Client: A tyrosine on one helix of my target, an acylphosphatase from Bacillaceae, sits amid the contacts made by a nanobody design. What would make that design better?

Target sequence: MVKTKLFVHGHVQGVGFRYYAQTKAIHRNIKGFAKNMDNGSVEIVAEGETRQLEAFIDDMKKGSPLAKVKDIEQTECSEEETFSAFDIRY

Starting nanobody: QVQLQESGGGLVQPGGSLRLSCAASGSLSRLLGMGWYRQPPGKQREWVATIYSNGVTDYADSVKGRFAISRDNAKNTVYLQMNDLKPEDTAVYYCNAAERSGISWGQGTQVTVSS

Folding the sequences together gives this model.
Amino acid sequence: MVKTKLFVHGHVQGVGFRYYAQTKAIHRNIKGFAKNMDNGSVEIVAEGETRQLEAFIDDMKKGSPLAKVKDIEQTECSEEETFSAFDIRY
Amino acid sequence: QVQLQESGGGLVQPGGSLRLSCAASGSLSRLLGMGWYRQPPGKQREWVATIYSNGVTDYADSVKGRFAISRDNAKNTVYLQMNDLKPEDTAVYYCNAAERSGISWGQGTQVTVSS
Repeated sequence: MVKTKLFVHGHVQGVGFRYYAQTKAIHRNIKGFAKNMDNGSVEIVAEGETRQLEAFIDDMKKGSPLAKVKDIEQTECSEEETFSAFDIRY
Repeated sequence: QVQLQESGGGLVQPGGSLRLSCAASGSLSRLLGMGWYRQPPGKQREWVATIYSNGVTDYADSVKGRFAISRDNAKNTVYLQMNDLKPEDTAVYYCNAAERSGISWGQGTQVTVSS
């Protein structure tokens, strides 16, 4: 199990991106959350098997049909929280 | 708050077909998308198909070519046409809907595929 943090930049709020992220997380067995940030980006904390996490990140690069993903920052995740699902946070 | 009601589940033989419906009602703001998920016995819930507000569809690989998601905008209802059903398709099927204020889930409908 690997945990990472992403900040997804672009036209990614109000376009169903967090729903898309949850859909792909369920598909890839990824736990964590997606949250809209005040600067217009989407923060994603993702935990899963290495191969599935790599696939999930690729899904985030593609984005939902209405989103335009410009860039994804990936950083080490310092979250101590354990996750049983992939949630949308507000 | 959006309320969702699934229907159309049942018992069917392998190779058969079923059509599931998910009717949305309540405080409908602009829907962003609706989707189908399933939970097989003793397993975690898995994604099946999604239809976005612009009409774009997406499917899990395990159901591509056999299942089709569609939407009737006049009825605020999405459908899941399930063809060539297999025993591994046995599950409780859930609908969800995403709108600006959050995601709502239905209560589920049982689909059983057995010889």

Consultant: Every judgement of binding here comes from a predicted interface, so structures and outcomes alike are computed, not measured. Numbering runs sequentially along each chain, with no antibody scheme.

That tyrosine is target Y19. It hydrogen-bonds to binder N96 and the backbone of G35, with binder T50, A98 and I103 around it. The nanobody's framework meets the same helix, while CDR1 reaches the target loop at G16 and CDR2 the loop at P65 and L66. This is our first working design.

Client: My colleague thinks N54→E binds more poorly than the working design. Is that true?

Consultant: No, predicted binding is comparable. This CDR2 residue rests against target L66 as either asparagine or glutamate, and the added charge finds no evident partner. N54 stays.

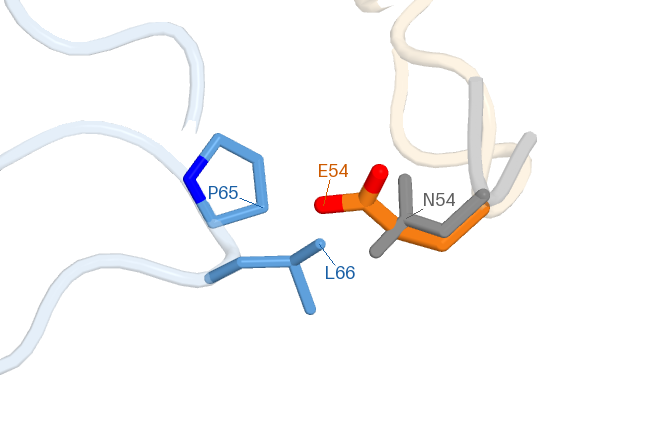
N54→E beside target P65 and L66, with the old side chain in gray, the new one in orange and target residues in blue. These views use one predicted model apiece and draw its polar contacts as dashes; the description keeps to bonds found in a majority of the models.

Client: Does the R30→S variant bind less or more avidly?

Consultant: About equally, by prediction. Neither arginine nor serine keeps a lasting contact with the target from this CDR1 position, which probably explains why the lost charge matters little. The mutation is not kept.

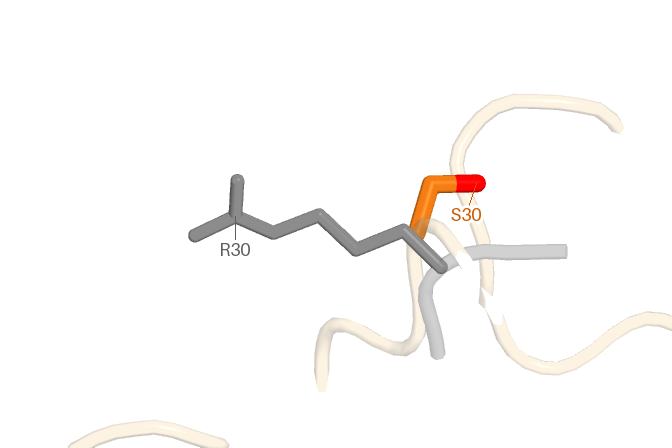
R30→S, with no target residue near enough to be drawn.

Client: What's the verdict on L32→F?

Consultant: Favourable: predicted binding improves greatly. Leucine in this CDR1 position meets only target G16, whereas phenylalanine lies along G14, V15 and G16. Glycines leave the backbone exposed, and a flat ring plausibly covers it better than a branched chain does. Binder T50 loses its contact with target Y19, but the variant still becomes the working design.

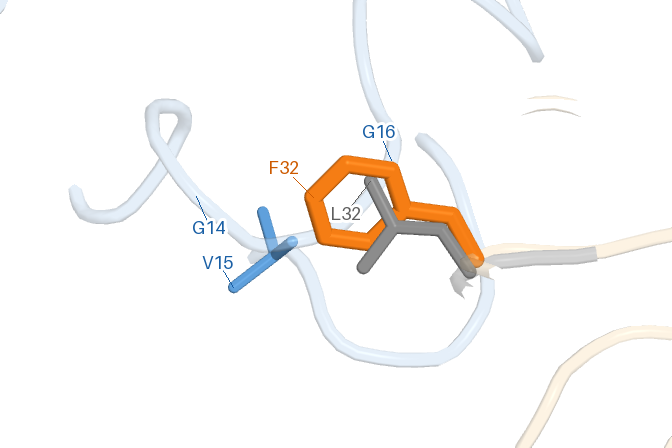
L32→F with target G14, V15 and G16.

Client: With Y52→N/I103→L, would you call the result a stronger or weaker binder?

Consultant: Much weaker, as modelled. In the working design, Y52 in CDR2 leans on target P65, and I103 in CDR3 sits against target Y19 and I88. The variant cannot be placed reliably, so its contacts are unknown. Losing a ring against proline may be costly, but I cannot separate the two mutations. Neither is kept.

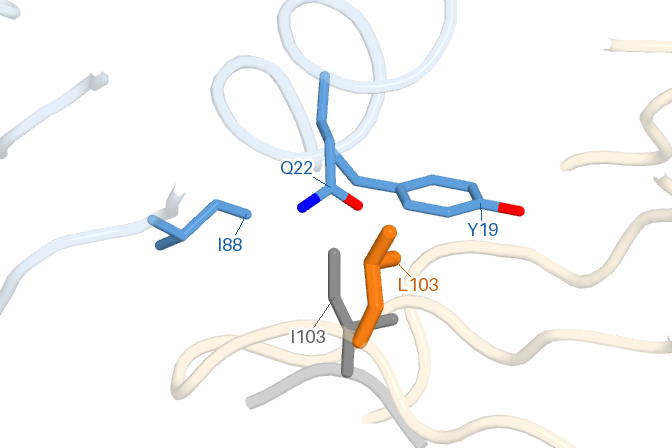
I103→L, laid onto the earlier design's pose, with target Y19, Q22 and I88.

Client: Is my colleague right that N96→M weakens binding?

Consultant: Yes, the predicted loss is large. N96 in CDR3 both touches target Y19 and hydrogen-bonds to it, and with methionine no dependable arrangement emerges. The longer side chain lacks the amide, so it probably gives up the bond and may crowd the tyrosine. N96 stays.

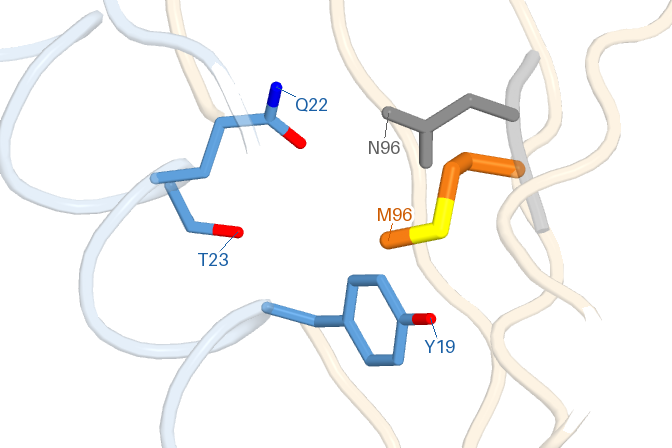
N96→M with target Y19, Q22 and T23.

Client: Would I103→V bind less or more avidly than the working design?

Consultant: More avidly, the prediction says. Isoleucine sits against target Y19 and I88, while the shorter valine only grazes those residues and Q22. The contacts alone do not explain the gain, though trimming the side chain might ease crowding near Y19. V103 joins F32 in the working design.

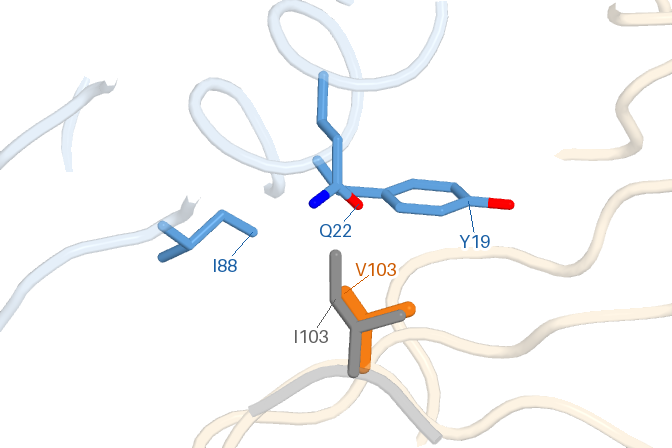
I103→V with target Y19, Q22 and I88.

Client: What's the verdict on G35→K?

Consultant: Unfavourable, with far weaker predicted binding. G35 in CDR1 hydrogen-bonds to target Y19 through its backbone, and the lysine variant finds no convincing fit. Having no side chain probably lets glycine approach that closely, so G35 stays.

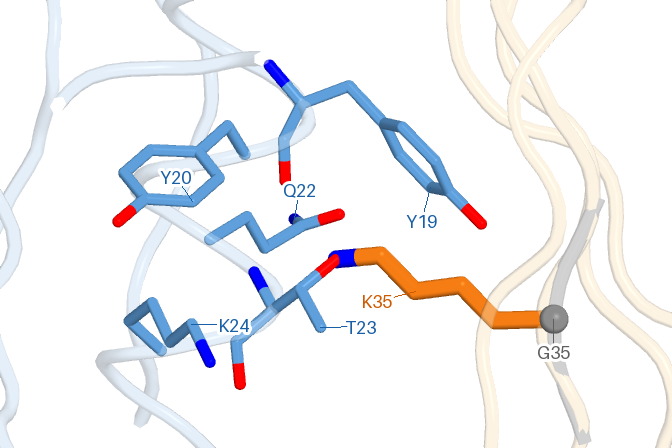
G35→K, laid onto the earlier design's pose, with target Y19, Y20, Q22, T23 and K24.

Client: Would G35→A/Y52→S make a stronger or weaker binder?

Consultant: A much weaker one is predicted. Alanine adds a methyl where the binder's backbone meets target Y19, and serine removes the ring that lies against target P65. The resulting complex is too uncertain to read, and either change could be responsible. Both are dropped.

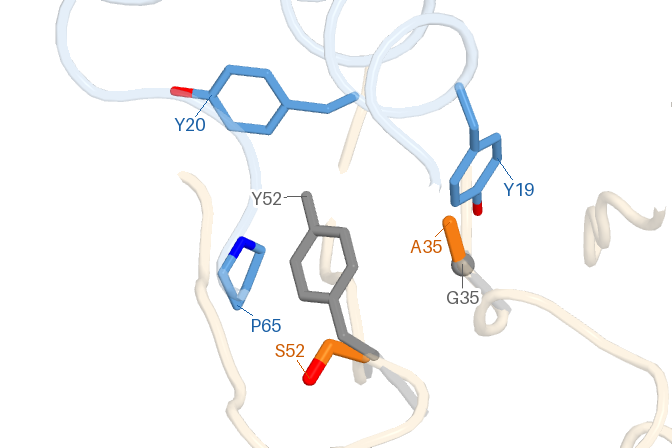
G35→A/Y52→S, laid onto the earlier design's pose, with target Y19, Y20 and P65.

Client: My colleague expects Y52→R to bind more poorly. Do you agree?

Consultant: Yes, far more poorly in the model. Here the tyrosine against target P65 changes alone, and the nanobody no longer has a well-defined placement. Proline often stacks well on an aromatic face, which flexible, charged arginine presumably cannot replace. The working design keeps Y52.

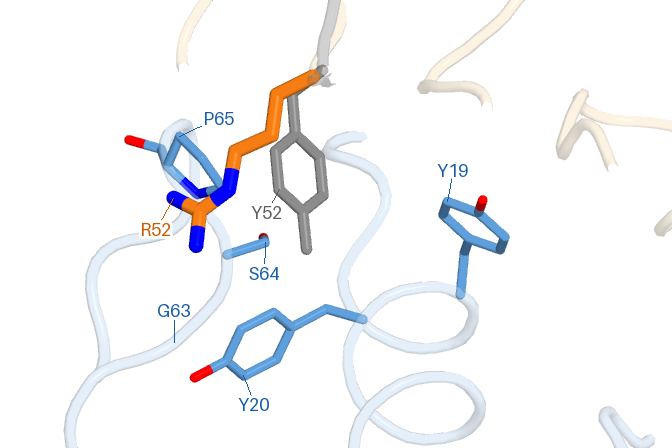
Y52→R, laid onto the earlier design's pose, with target Y19, Y20, G63, S64 and P65.

Client: Does G35→D bind less or more avidly?

Consultant: Much less avidly, by prediction. The backbone bond to target Y19 cannot be traced, because the variant's position is uncertain. Aspartate fares as badly as lysine despite its opposite charge, which suggests too little room, or a cost for burying either charge. Glycine stays.

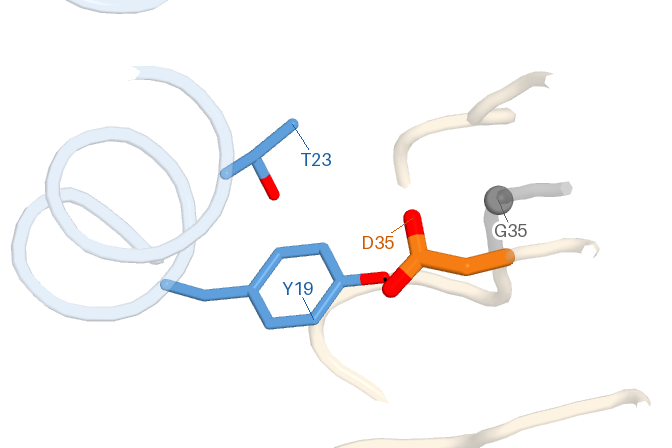
G35→D with target Y19 and T23.

Client: And the verdict on A98→Q/S101→Y?

Consultant: Unfavourable: computed binding falls sharply. In CDR3, A98 nestles against target Y19, and S101 just brushes target Y90. With both enlarged, there is no trustworthy picture of the interface. Glutamine may crowd Y19, or the new tyrosine may disturb the binder's loop, but neither mutation is isolated. Neither carries forward.

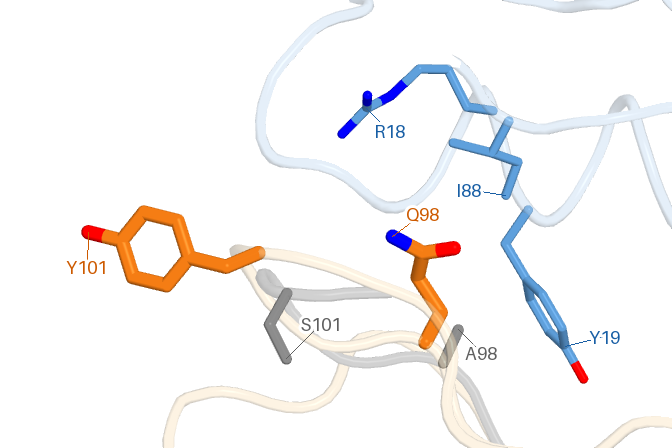
A98→Q/S101→Y with target R18, Y19 and I88.

Client: If R100→T were made, would the binder be stronger or weaker?

Consultant: Weaker, as predicted here. Arginine and threonine both make only glancing contact with target Y90 from CDR3, so the contacts do not account for the loss. An effect on loop shape or longer-range electrostatics is possible. R100 stays.

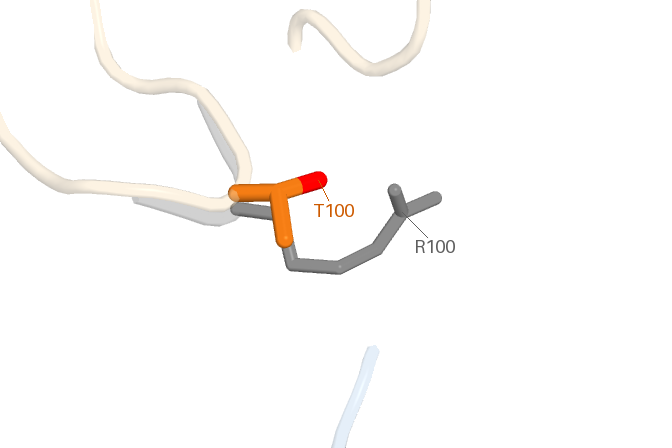
R100→T, with no target residue close enough to show.

Client: Is it true, as my colleague thinks, that N96→V binds more poorly?

Consultant: Yes, modelled binding is far weaker. Valine's side chain cannot make asparagine's hydrogen bond to target Y19, and the variant has no clear docking position. Since compact valine and long methionine both fail, the polar amide seems to matter beyond size alone. N96 is retained.

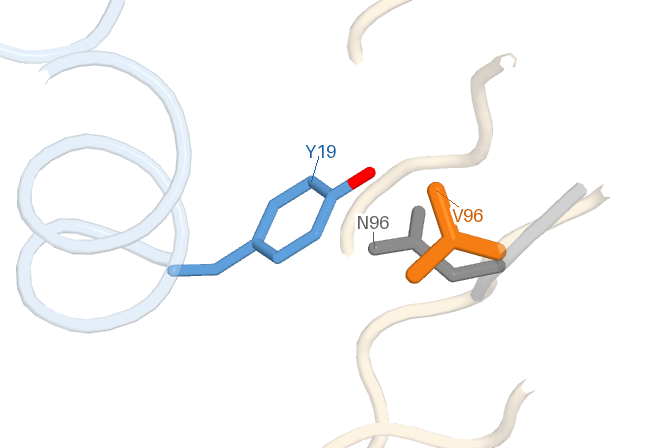
N96→V, laid onto the earlier design's pose, with target Y19.

Client: Would F32→H bind less or more avidly?

Consultant: Far less avidly, according to the prediction. Histidine still lies along target G14, V15 and G16, as phenylalanine does, so the list of neighbours gives no explanation. I infer that this loop prefers a larger, nonpolar ring, since burying histidine's nitrogens without partners is costly. F32 stays.

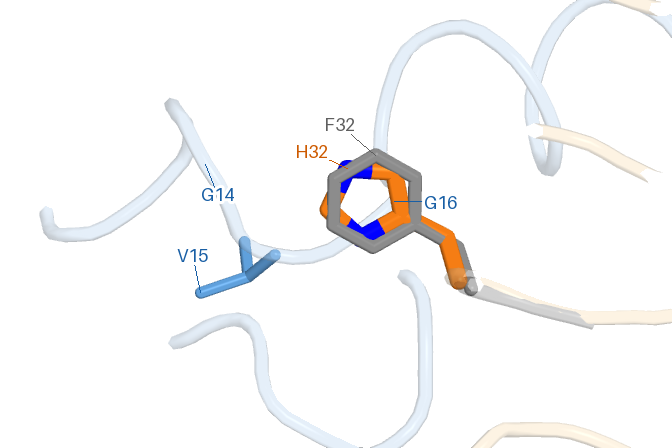
F32→H with target G14, V15 and G16.

Client: What's your verdict on G33→V?

Consultant: Unfavourable, with a large drop in expected binding. G33 in CDR1 only skims target Y19, yet with valine the complex cannot be modelled with confidence. A branched side chain may not fit there, or the loop may need backbone angles that glycine adopts easily. The mutation is discarded.

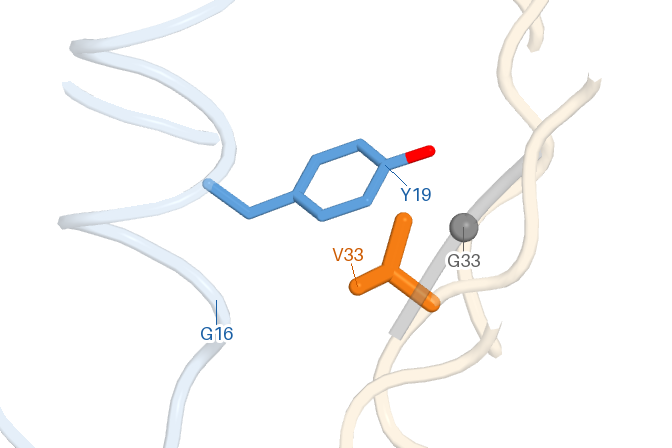
G33→V with target G16 and Y19.

Client: Would you call Y52→W/N54→V stronger or weaker?

Consultant: Stronger, in the prediction. Where tyrosine meets only target P65, tryptophan reaches Y19, Y20, S64 and P65, spanning helix and loop. Binder V54 keeps the contact with target L66 and adds P65. A broader ring and a nonpolar neighbour plausibly suit this largely hydrophobic patch, though neither can take the credit alone. Both enter the working design.

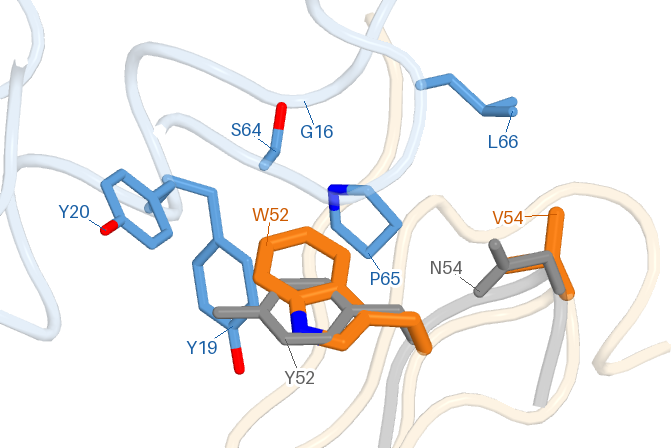
Y52→W/N54→V with target G16, Y19, Y20, S64, P65 and L66.

Client: Which design comes out best overall?

Consultant: The one carrying L32→F/Y52→W/N54→V/I103→V. It is predicted to bind far better than the starting nanobody, with a confidently modelled interface.

Its sequence is: QVQLQESGGGLVQPGGSLRLSCAASGSLSRLFGMGWYRQPPGKQREWVATIWSVGVTDYADSVKGRFAISRDNAKNTVYLQMNDLKPEDTAVYYCNAAERSGVSWGQGTQVTVSS

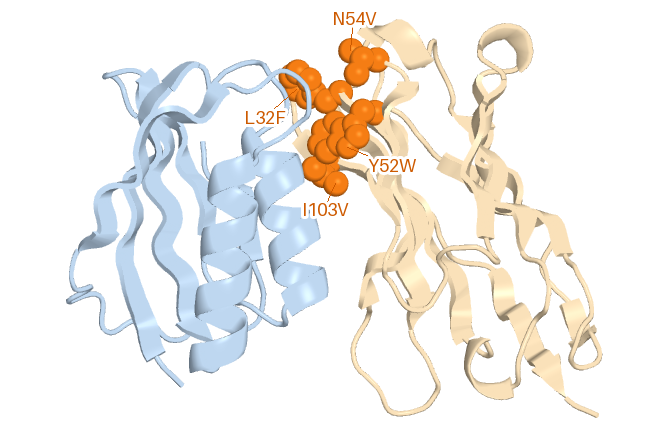
The whole final complex, with the target in pale blue, the binder in pale orange and the side chains that differ from the start as orange spheres.

Client: So what does this target want from a binder?

Consultant: The predictions favour a close, uncrowded fit around target Y19. On the binder, that means glycine at 33 and 35, the hydrogen-bonding asparagine at 96, and valine over isoleucine at 103. A small residue at 98 probably helps too, although that evidence comes from a paired mutation.

On the flanking loops, they favour aromatic cover: binder F32 along target G14 to G16, and binder W52 between target Y19, Y20 and P65. Next to it, binder V54 and V56 add nonpolar contact with the target's P65 loop.

The framework completes the modelled interface. Binder Y37 hydrogen-bonds to target T23, binder Q44 does so to target K31, and binder D58 forms a salt bridge with target K24. Binder W47 lies against target T23 and H27, and binder Y37 and W105 against target I26. No variant probes these, so their individual worth is unknown.

The predictions tolerate serine at binder position 30 and glutamate at 54, without gain. They argue against adding bulk or charge at the glycines beside target Y19, making binder N96 nonpolar, putting histidine at 32 or arginine at 52, and trading R100 for threonine.